Nanobody recognition of UPF0235 protein VDG1235_2232

The target is UPF0235 protein VDG1235_2232 from Verrucomicrobiota.

Target sequence: MPSSPTSQHILSVKVLPNASRSEIAGWLEDGSLKIRIQSPPQDGKANKALIAFLAKETGVSKNQISIARGETSRQKLIAFERLSSSQWQRLPRP

Starting nanobody, numbered sequentially along its chain: EVQLVESGGGTVQPGGSLRLSCEVSGTPVRIIRIGWDRQAPGKQRELVATIFLNGFIFYADSVKGRFAISRDKDKNTVYLEMNNLKPEDTAVYYCDVEYVNPGGPVLMISWGQGTQVTVSS

Predicted structure:
């Protein structure tokens, strides 16, 4: 199987703030990944915590992650830059 | 297993338009997104546009306002309308699909063979 070099991956997420701990809660039927975030619901704080959490889960640095859409919405598109296939596959699956 | 067949590539002059089609067969259990990548000579493959099942659409900055992705809900077909084409858009365009394998929680990516788009005078 040829490897899959990619410069960018896009993840659709649904963020649930005010959680007791940050965790991936599963895949929704619409293709979004449900993520609980241990942070207040203010967009700036929850967004920073989300990026930090995803960086830890995938093993990339925070500067490789950005919010491409939905910065003030619980439903977001997250862009990952320069992600290997193995790093992408570190995300839990349903 | 999932199979993808691209069509619609060709040669056009700058400012021209093309419509790419991708037919997806062998339906996976759970599709995450369907989209288009491209690879120009000497460059890394880059994501061009993708559409998620919830209808969210992502475009690379280089194509925003010029390209439009859509999905035919009655067919497993995804389209990329490319307008105001520039020489920088010259590349092999690949349809891709990201899905969950029915036998386990593994994300899979499949690509088609690619279709050439050439923008030159």
């Amino acid at each position: 199987m040829p490897s899959s070099p990619t410069s960018q991956h896009i993840l659709s997420v649904k963020v649930l703030p005010n959680a007791s701990r940050s965790e991936i809660a599963g895949w929704l039927e619409d293709g979004s990944l449900k993520i609980r975030i241990q942070s207040p619901p203010q967009d700036g704080k929850a967004n920073k915590a989300l990026i930090a959490f995803l960086a830890k889960e995938t093993g990339v640095s925070k500067n490789q992650i950005s919010i491409a859409r939905g910065e003030t919405s619980r439903q977001k598109l997250i862009a990952f830059e320069r992600l290997s296939s193995s790093q992408w596959q570190r995300l839990p699956r349903p | 297993e999932v199979q993808l067949v691209e069509s619609g590539g060709g040669t056009v002059q700058p400012g021209g338009s093309l419509r790419l089609s991708c037919e997806v067969s062998g339906t996976p259990v759970r599709i995450i997104r369907i989209g288009w990548d491209r690879q120009a000579p000497g460059k890394q493959r880059e994501l061009v546009a993708t559409i998620f099942l919830n209808g969210f659409i992502f475009y690379a900055d280089s194509v925003k306002g010029r390209f439009a992705i859509s999905r035919d809900k009655d067919k497993n077909t995804v389209y990329l309308e490319m307008n105001n084409l520039k020489p920088e858009d010259t590349a092999v365009y690949y349809c891709d699909v990201e899905y969950v394998n029915p036998g386990g929680p593994v994300l899979m990516i499949s690509w088609g063979q690619g279709t050439q788009v050439t923008v030159s005078s």

All structures and binding outcomes described here are computed predictions, not measurements.

The first variant gives the nanobody glycine in place of Arg33, isoleucine in place of Thr50, tyrosine in place of Phe52 and glutamine in place of Ile109. Only Phe52 has substantial contacts, with target Ile10, Leu11, Ser12 and Leu77. The variant ranks lower than the starting design, which remains the reference. No reliable binding mode emerges to show which mutation is responsible.

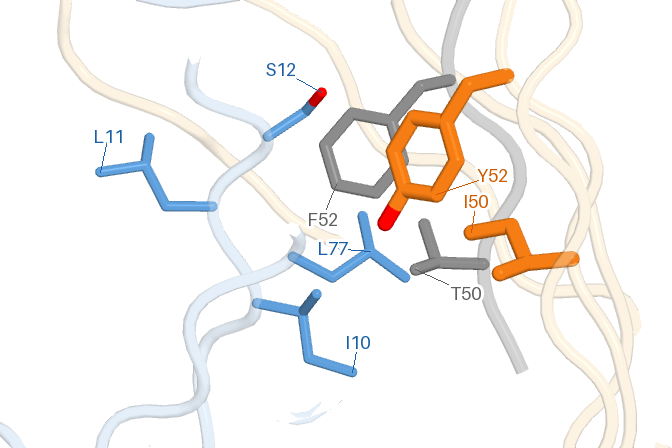
Tyrosine in place of Phe52 and isoleucine in place of Thr50 (old side chains gray, new orange), near target Ile10, Ser12 and Leu77 (blue). Dashes in these pictures mark polar contacts in a single prediction; only those that persist from model to model count as bonds in the text.

Leucine in place of both Phe52 and Glu98 alters that same contact and a hydrogen bond to target Trp88. The pair is predicted to be harmful. The complex is uncertain, but a leucine side chain cannot make that bond, which may contribute.

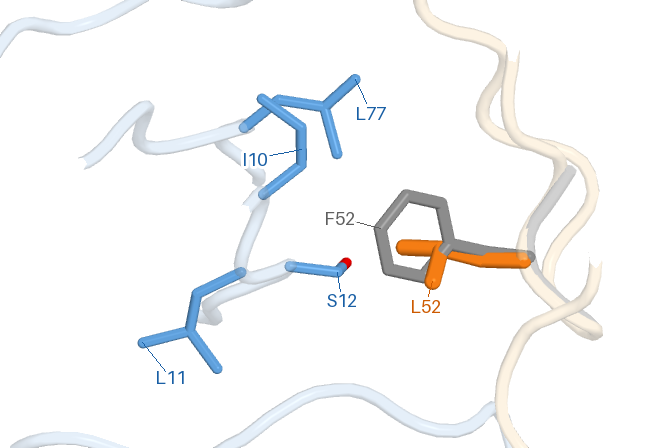
Leucine in place of Phe52, overlaid on the reference beside target Ile10, Ser12 and Leu77.

Lysine in place of Arg30 comes with leucine in place of Phe56. The arginine bonds to the target backbone at Trp27 and Leu28, and the phenylalanine lies against target Arg69, Gln75 and Leu77. This variant ranks far higher and becomes the reference. Lys30 bonds to the backbone of target Glu29, while Leu56 retains target Gln75 and Leu77. Leucine may fit that patch better, although neither mutation is tested alone.

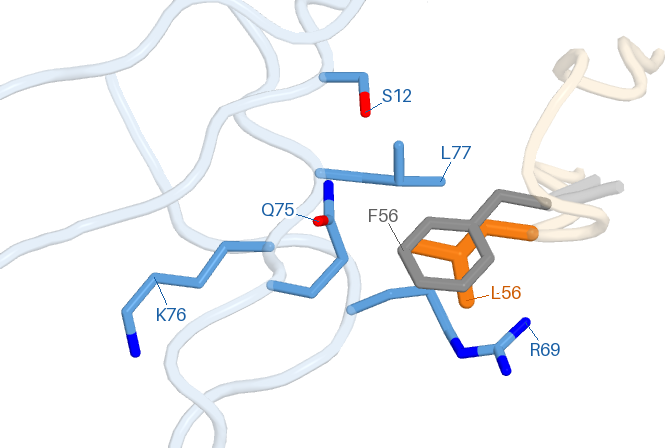
Leucine in place of Phe56, with target Arg69, Gln75 and Leu77.

Phenylalanine in place of Leu53 and serine in place of Pro105 change residues resting on target Asp30 and Pro94, respectively. Together they are predicted to be deleterious. Phe53 still meets the aspartate, but Ser105 only grazes the target, suggesting that packing is lost without compensation.

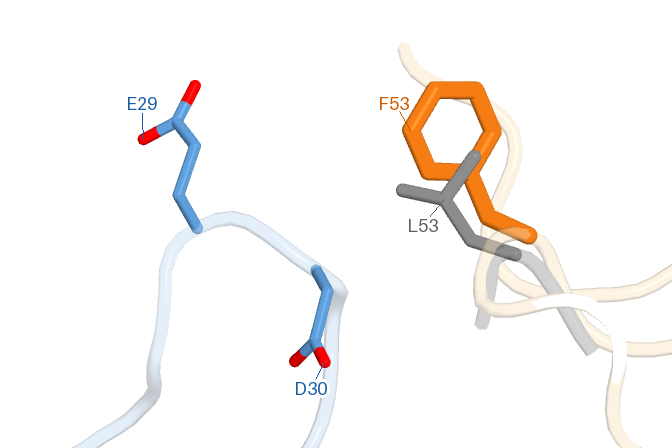
Phenylalanine in place of Leu53, near target Glu29 and Asp30.

The next variant has arginine in place of Lys30, which bonds to target Glu29, and tryptophan in place of Phe58, which touches target Gln8, Ile10 and Ala68. It is predicted to bind more tightly, and both mutations are kept. Arg30 makes only glancing contacts, while Trp58 covers target Gln8 and Ile10. The broader ring may bury them better, though the contacts show no clear gain.

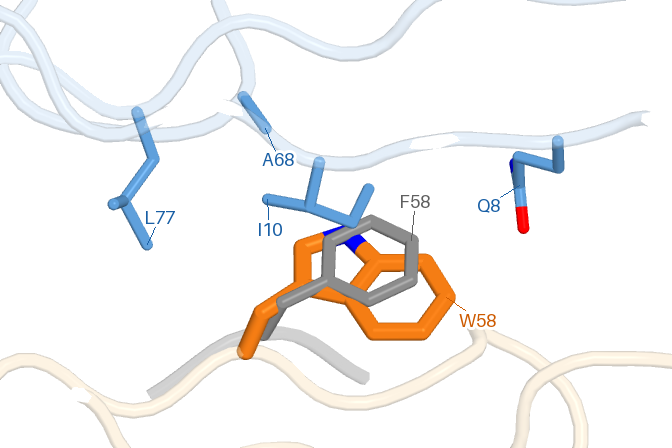
Tryptophan in place of Phe58, with target Gln8, Ile10 and Ala68.

Lysine in place of Arg30 is combined with glycine in place of Phe52, glutamate in place of Asn54 and phenylalanine in place of Leu107. Among the old residues, Asn54 bonds to target Ser12 and Ser32, and Leu107 touches target Trp88 and Arg93. The set is predicted to be severely damaging. The nanobody cannot be placed reliably, perhaps because glycine leaves a cavity and glutamate brings like charge toward target Asp30.

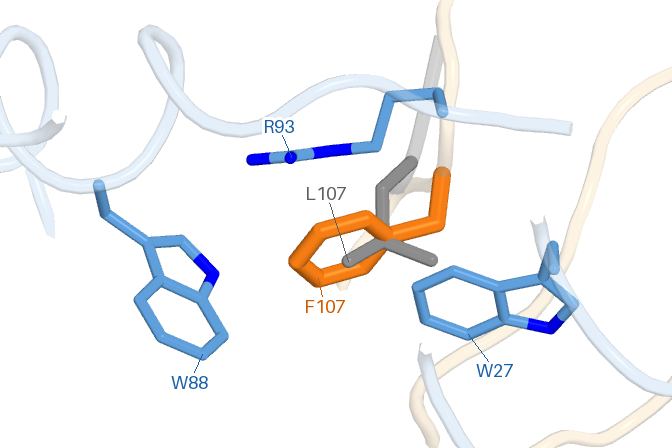
Phenylalanine in place of Leu107, overlaid on the reference near target Trp27, Trp88 and Arg93.

Another variant carries asparagine in place of Arg30, histidine in place of Phe52, valine in place of Ile57 and serine in place of Leu107. Ile57 bonds through its backbone to target Arg69, while Phe52 and Leu107 cover target Ile10 and Trp88, respectively. It ranks far lower. No dependable complex results; polar side chains may serve these hydrophobic contacts poorly.

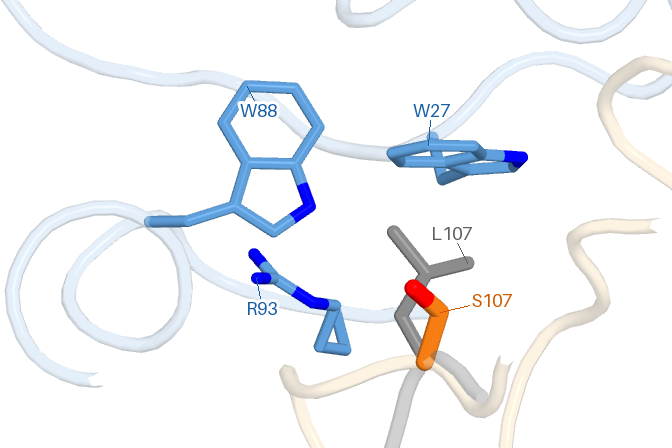
Serine in place of Leu107, overlaid on the reference near target Trp27, Trp88 and Arg93.

Arginine in place of Leu53 and leucine in place of Val100 alter contacts with target Asp30 and Pro94, respectively. The pair is predicted to be advantageous and enters the reference. Arg53 adds a hydrogen bond to the backbone of target Glu29, and Leu100 reaches target Trp27. Positive charge plausibly suits the acidic loop, and the longer aliphatic chain may suit the tryptophan.

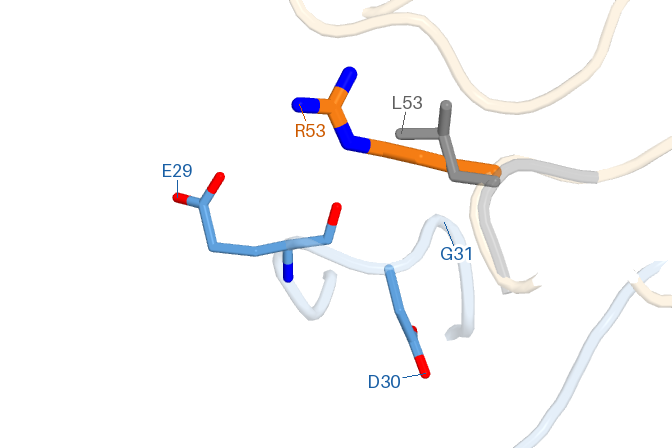
Arginine in place of Leu53, with target Glu29, Asp30 and Gly31.

Isoleucine in place of Arg33, which skims target Ile10, accompanies serine in place of Trp58, which covers target Gln8 and Ile10. This variant is predicted to bind much more weakly. Its binding mode is unresolved, and removal of the large ring is a likely contributor.

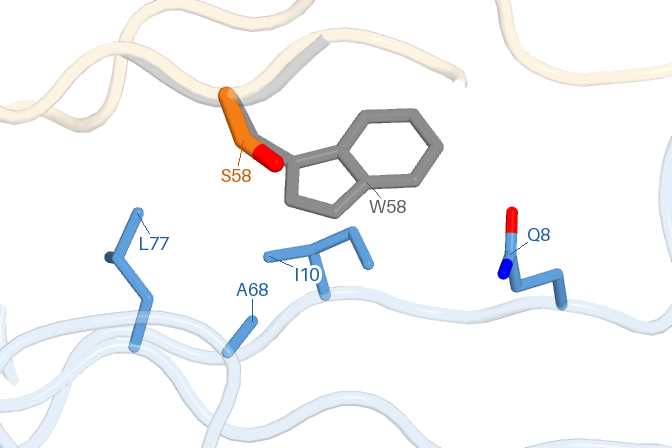
Serine in place of Trp58, overlaid on the reference beside target Gln8 and Ile10.

Proline in place of Ile109 changes a residue that touches target Pro5 and Trp88. This single mutation is predicted to be beneficial and is carried forward. Pro109 lies against target Pro2 instead. The gain may come from that contact or from stiffening of the nanobody's CDR3 loop.

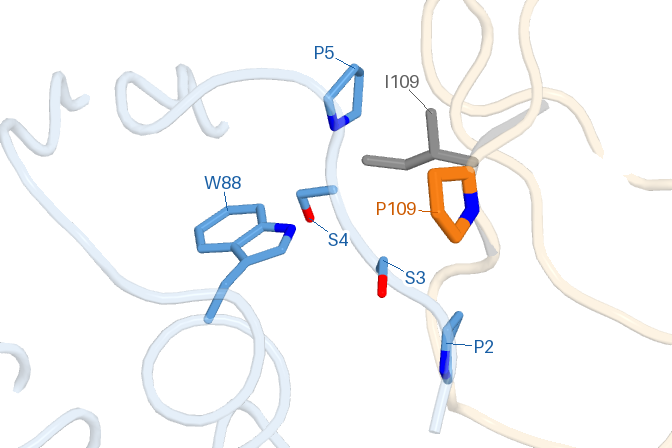
Proline in place of Ile109, with target Pro2, Pro5 and Trp88.

Tyrosine in place of Phe52 now joins glycine in place of Arg53, isoleucine in place of Leu107 and leucine in place of Pro109. The old residues touch, in order, the target's Ile10 patch, acidic loop, Trp27 and Trp88, and Pro2. The combination ranks lower. Tyr52 gains a bond to the backbone of target Ile10, but Gly53 scarcely reaches target Asp30, and nanobody Asn54 loses its backbone bond there. A looser hold on the loop may outweigh the gains.

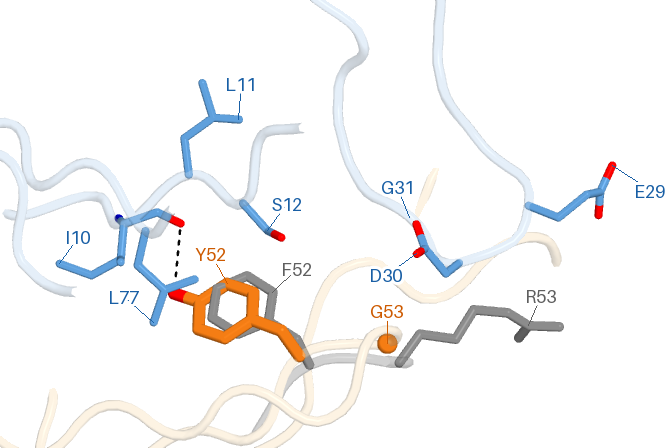
Tyrosine in place of Phe52 and glycine in place of Arg53, near target Ile10, Glu29 and Asp30.

Methionine in place of Phe52 is tried with glutamate in place of Gly103, valine in place of Gly104 and arginine in place of Leu107. Phe52 covers the target's Ile10 patch and Leu107 its Trp27 and Trp88, while the glycines have no lasting contact. The set is predicted to be helpful and becomes the reference. Met52 preserves the ring's contacts, and Glu103 and Val104 remain unengaged. Arg107 keeps both tryptophans and adds bonds to the target backbone at Trp88 and Leu91, a plausible but unisolated source of the gain.

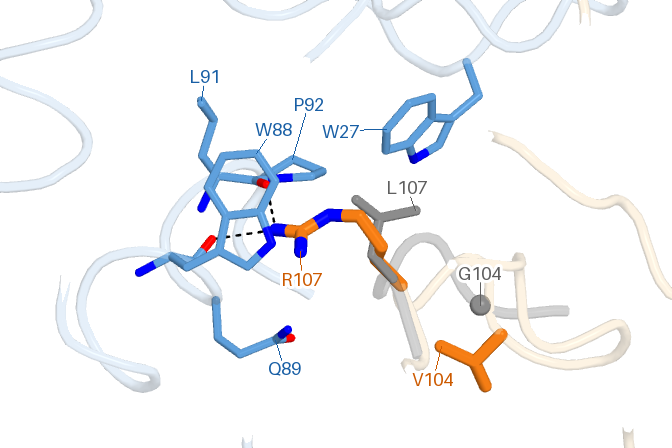
Arginine in place of Leu107 and valine in place of Gly104, with target Trp27, Trp88 and Leu91.

Alanine in place of Leu56 shortens a side chain on target Gln75 and Leu77, and glycine in place of Val106 removes one on target Pro94. The result ranks far lower. No convincing complex forms, probably because too much hydrophobic surface is gone.

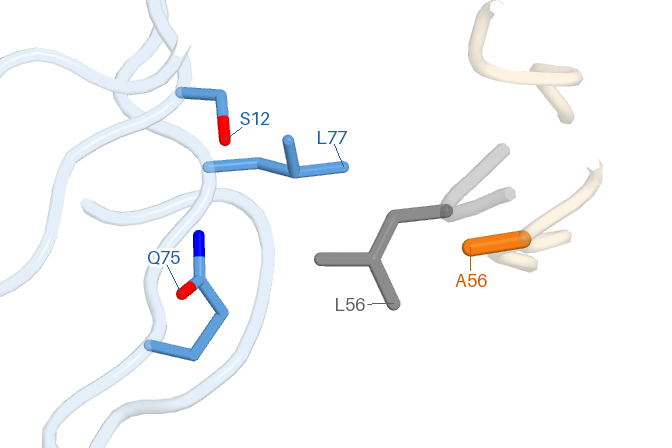
Alanine in place of Leu56, overlaid on the reference beside target Gln75 and Leu77.

Phenylalanine in place of Arg53 and serine in place of Arg107 exchange side chains bonded to the target backbone, the former at Glu29 and the latter at Trp88 and Leu91. The pair is predicted to be highly deleterious. Phe53 retains only target Asp30, Ser107 disengages, and nanobody Glu98 loses its bond to target Trp88. Losses at both sites probably contribute.

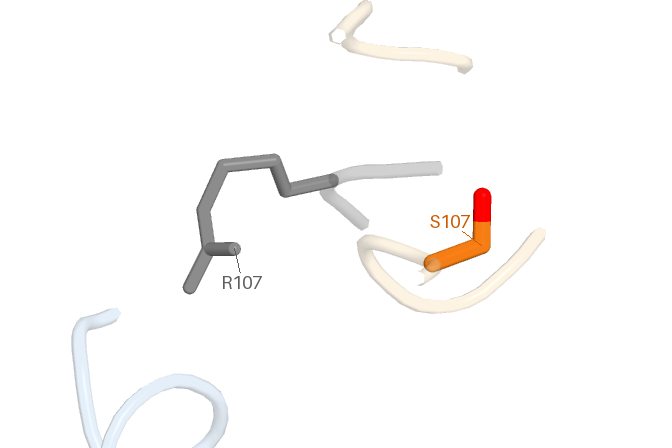
Serine in place of Arg107, with the reference nanobody overlaid on the variant.

Aspartate in place of Asn54 is paired with isoleucine in place of Leu100. The asparagine bonds to target Ser12, Ser32 and Asp30, and the leucine touches target Trp27. The variant is predicted to bind more weakly. Asp54 trades target Ser32 for Gln75 and sits close to target Asp30, while Ile100 shifts to target Arg93 and Pro94. Charge repulsion or the lost tryptophan contact could be responsible.

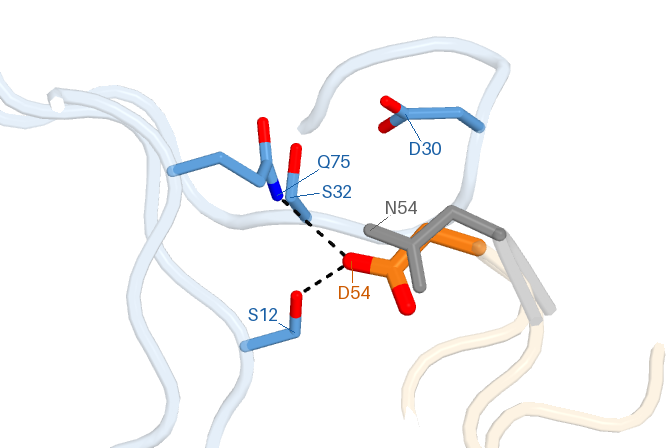
Aspartate in place of Asn54, with target Ser12, Asp30, Ser32 and Gln75.

Proline in place of Asn54 changes that same hydrogen-bonding residue alone. It is predicted to be very damaging, and no reliable placement emerges. Proline has neither a polar side chain nor a backbone NH, so it probably cannot sustain the bonds and may distort the loop.

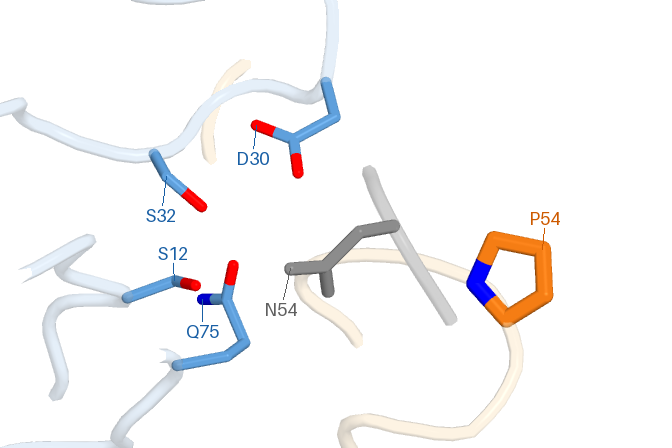
Proline in place of Asn54, overlaid on the reference near target Ser12, Asp30 and Ser32.

Leucine in place of Asn54, the partner of the target serines, comes with methionine in place of Leu56, which touches target Gln75 and Leu77. This variant ranks far lower. Leu54 meets target Asp30 and Gln75 without hydrogen bonding, and Met56 meets target Arg69 and Leu77. Packing seems a poor substitute for the polar network.

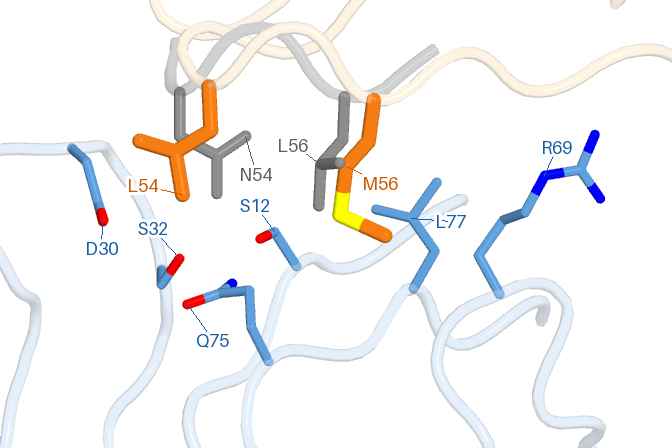
Leucine in place of Asn54 and methionine in place of Leu56, with target Asp30, Gln75 and Leu77.

Serine in place of Arg30 joins histidine in place of Arg53, isoleucine in place of Leu56 and leucine in place of Glu98. Both arginines engage target Glu29, Leu56 touches target Leu77, and Glu98 bonds to target Trp88. The set is predicted to be very harmful. The nanobody docks differently, with Leu98 against target Ser12 and the other new residues disengaged, perhaps because several polar anchors vanish together.

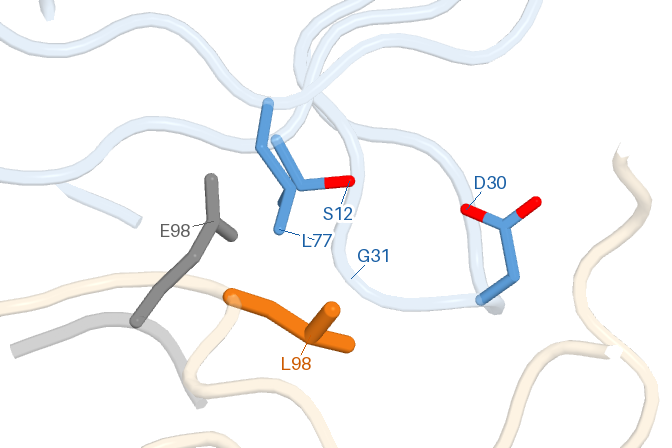
Leucine in place of Glu98 near target Ser12 and Asp30, with the reference nanobody overlaid on the variant.

Glutamate in place of Ile57, which brushes target Arg69 and Leu77, accompanies aspartate in place of Trp58, which covers target Ile10. The variant is predicted to bind far more weakly. The binding mode changes and neither acid holds a contact, suggesting that charge is ill suited to this largely hydrophobic surface.

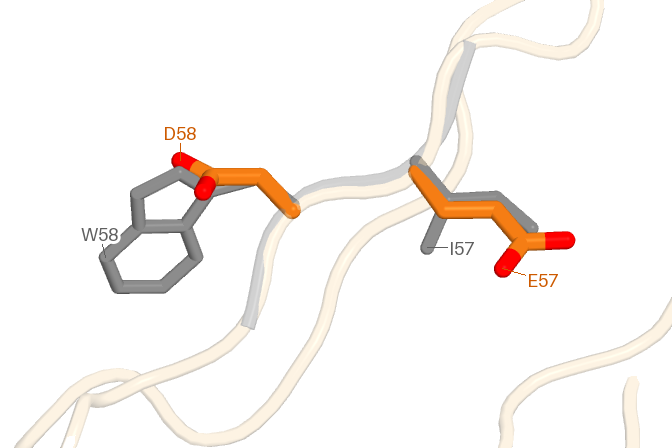
Glutamate in place of Ile57 and aspartate in place of Trp58, with the reference nanobody overlaid on the variant.

The best design overall is the variant that introduces Met52, Glu103, Val104 and Arg107 while inheriting Arg53, Leu56, Trp58, Leu100 and Pro109. It ranks far higher than the start, and its interface is predicted with confidence.

Final sequence: EVQLVESGGGTVQPGGSLRLSCEVSGTPVRIIRIGWDRQAPGKQRELVATIMRNGLIWYADSVKGRFAISRDKDKNTVYLEMNNLKPEDTAVYYCDVEYLNPEVPVRMPSWGQGTQVTVSS

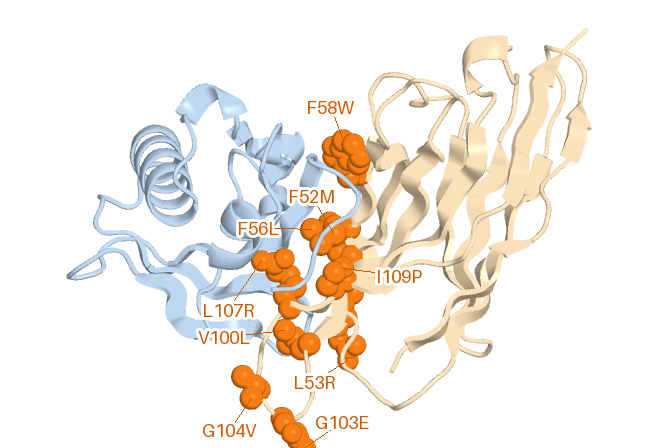
The final complex, with the target pale blue, the nanobody pale orange and side chains that differ from the start as orange spheres.

The predictions favor hydrophobic cover over the target strands bearing Ile10 and Leu77, supplied by methionine or phenylalanine at nanobody position 52, leucine at 56 and tryptophan at 58. At the target's acidic loop they favor nanobody Arg53, together with Asn54 as a neutral hydrogen-bonding partner for target Ser12 and Ser32. Around target Trp27 and Trp88 they favor nanobody Glu98 for hydrogen bonding, Leu100 for packing and Arg107 for both, with Pro109 against target Pro2.

They disfavor proline, leucine or an acid at nanobody position 54, very small side chains at the packing positions, and acids at 57 and 58. Only the effects of proline at 54 and 109 are isolated; the other preferences are inferred from mutations made together.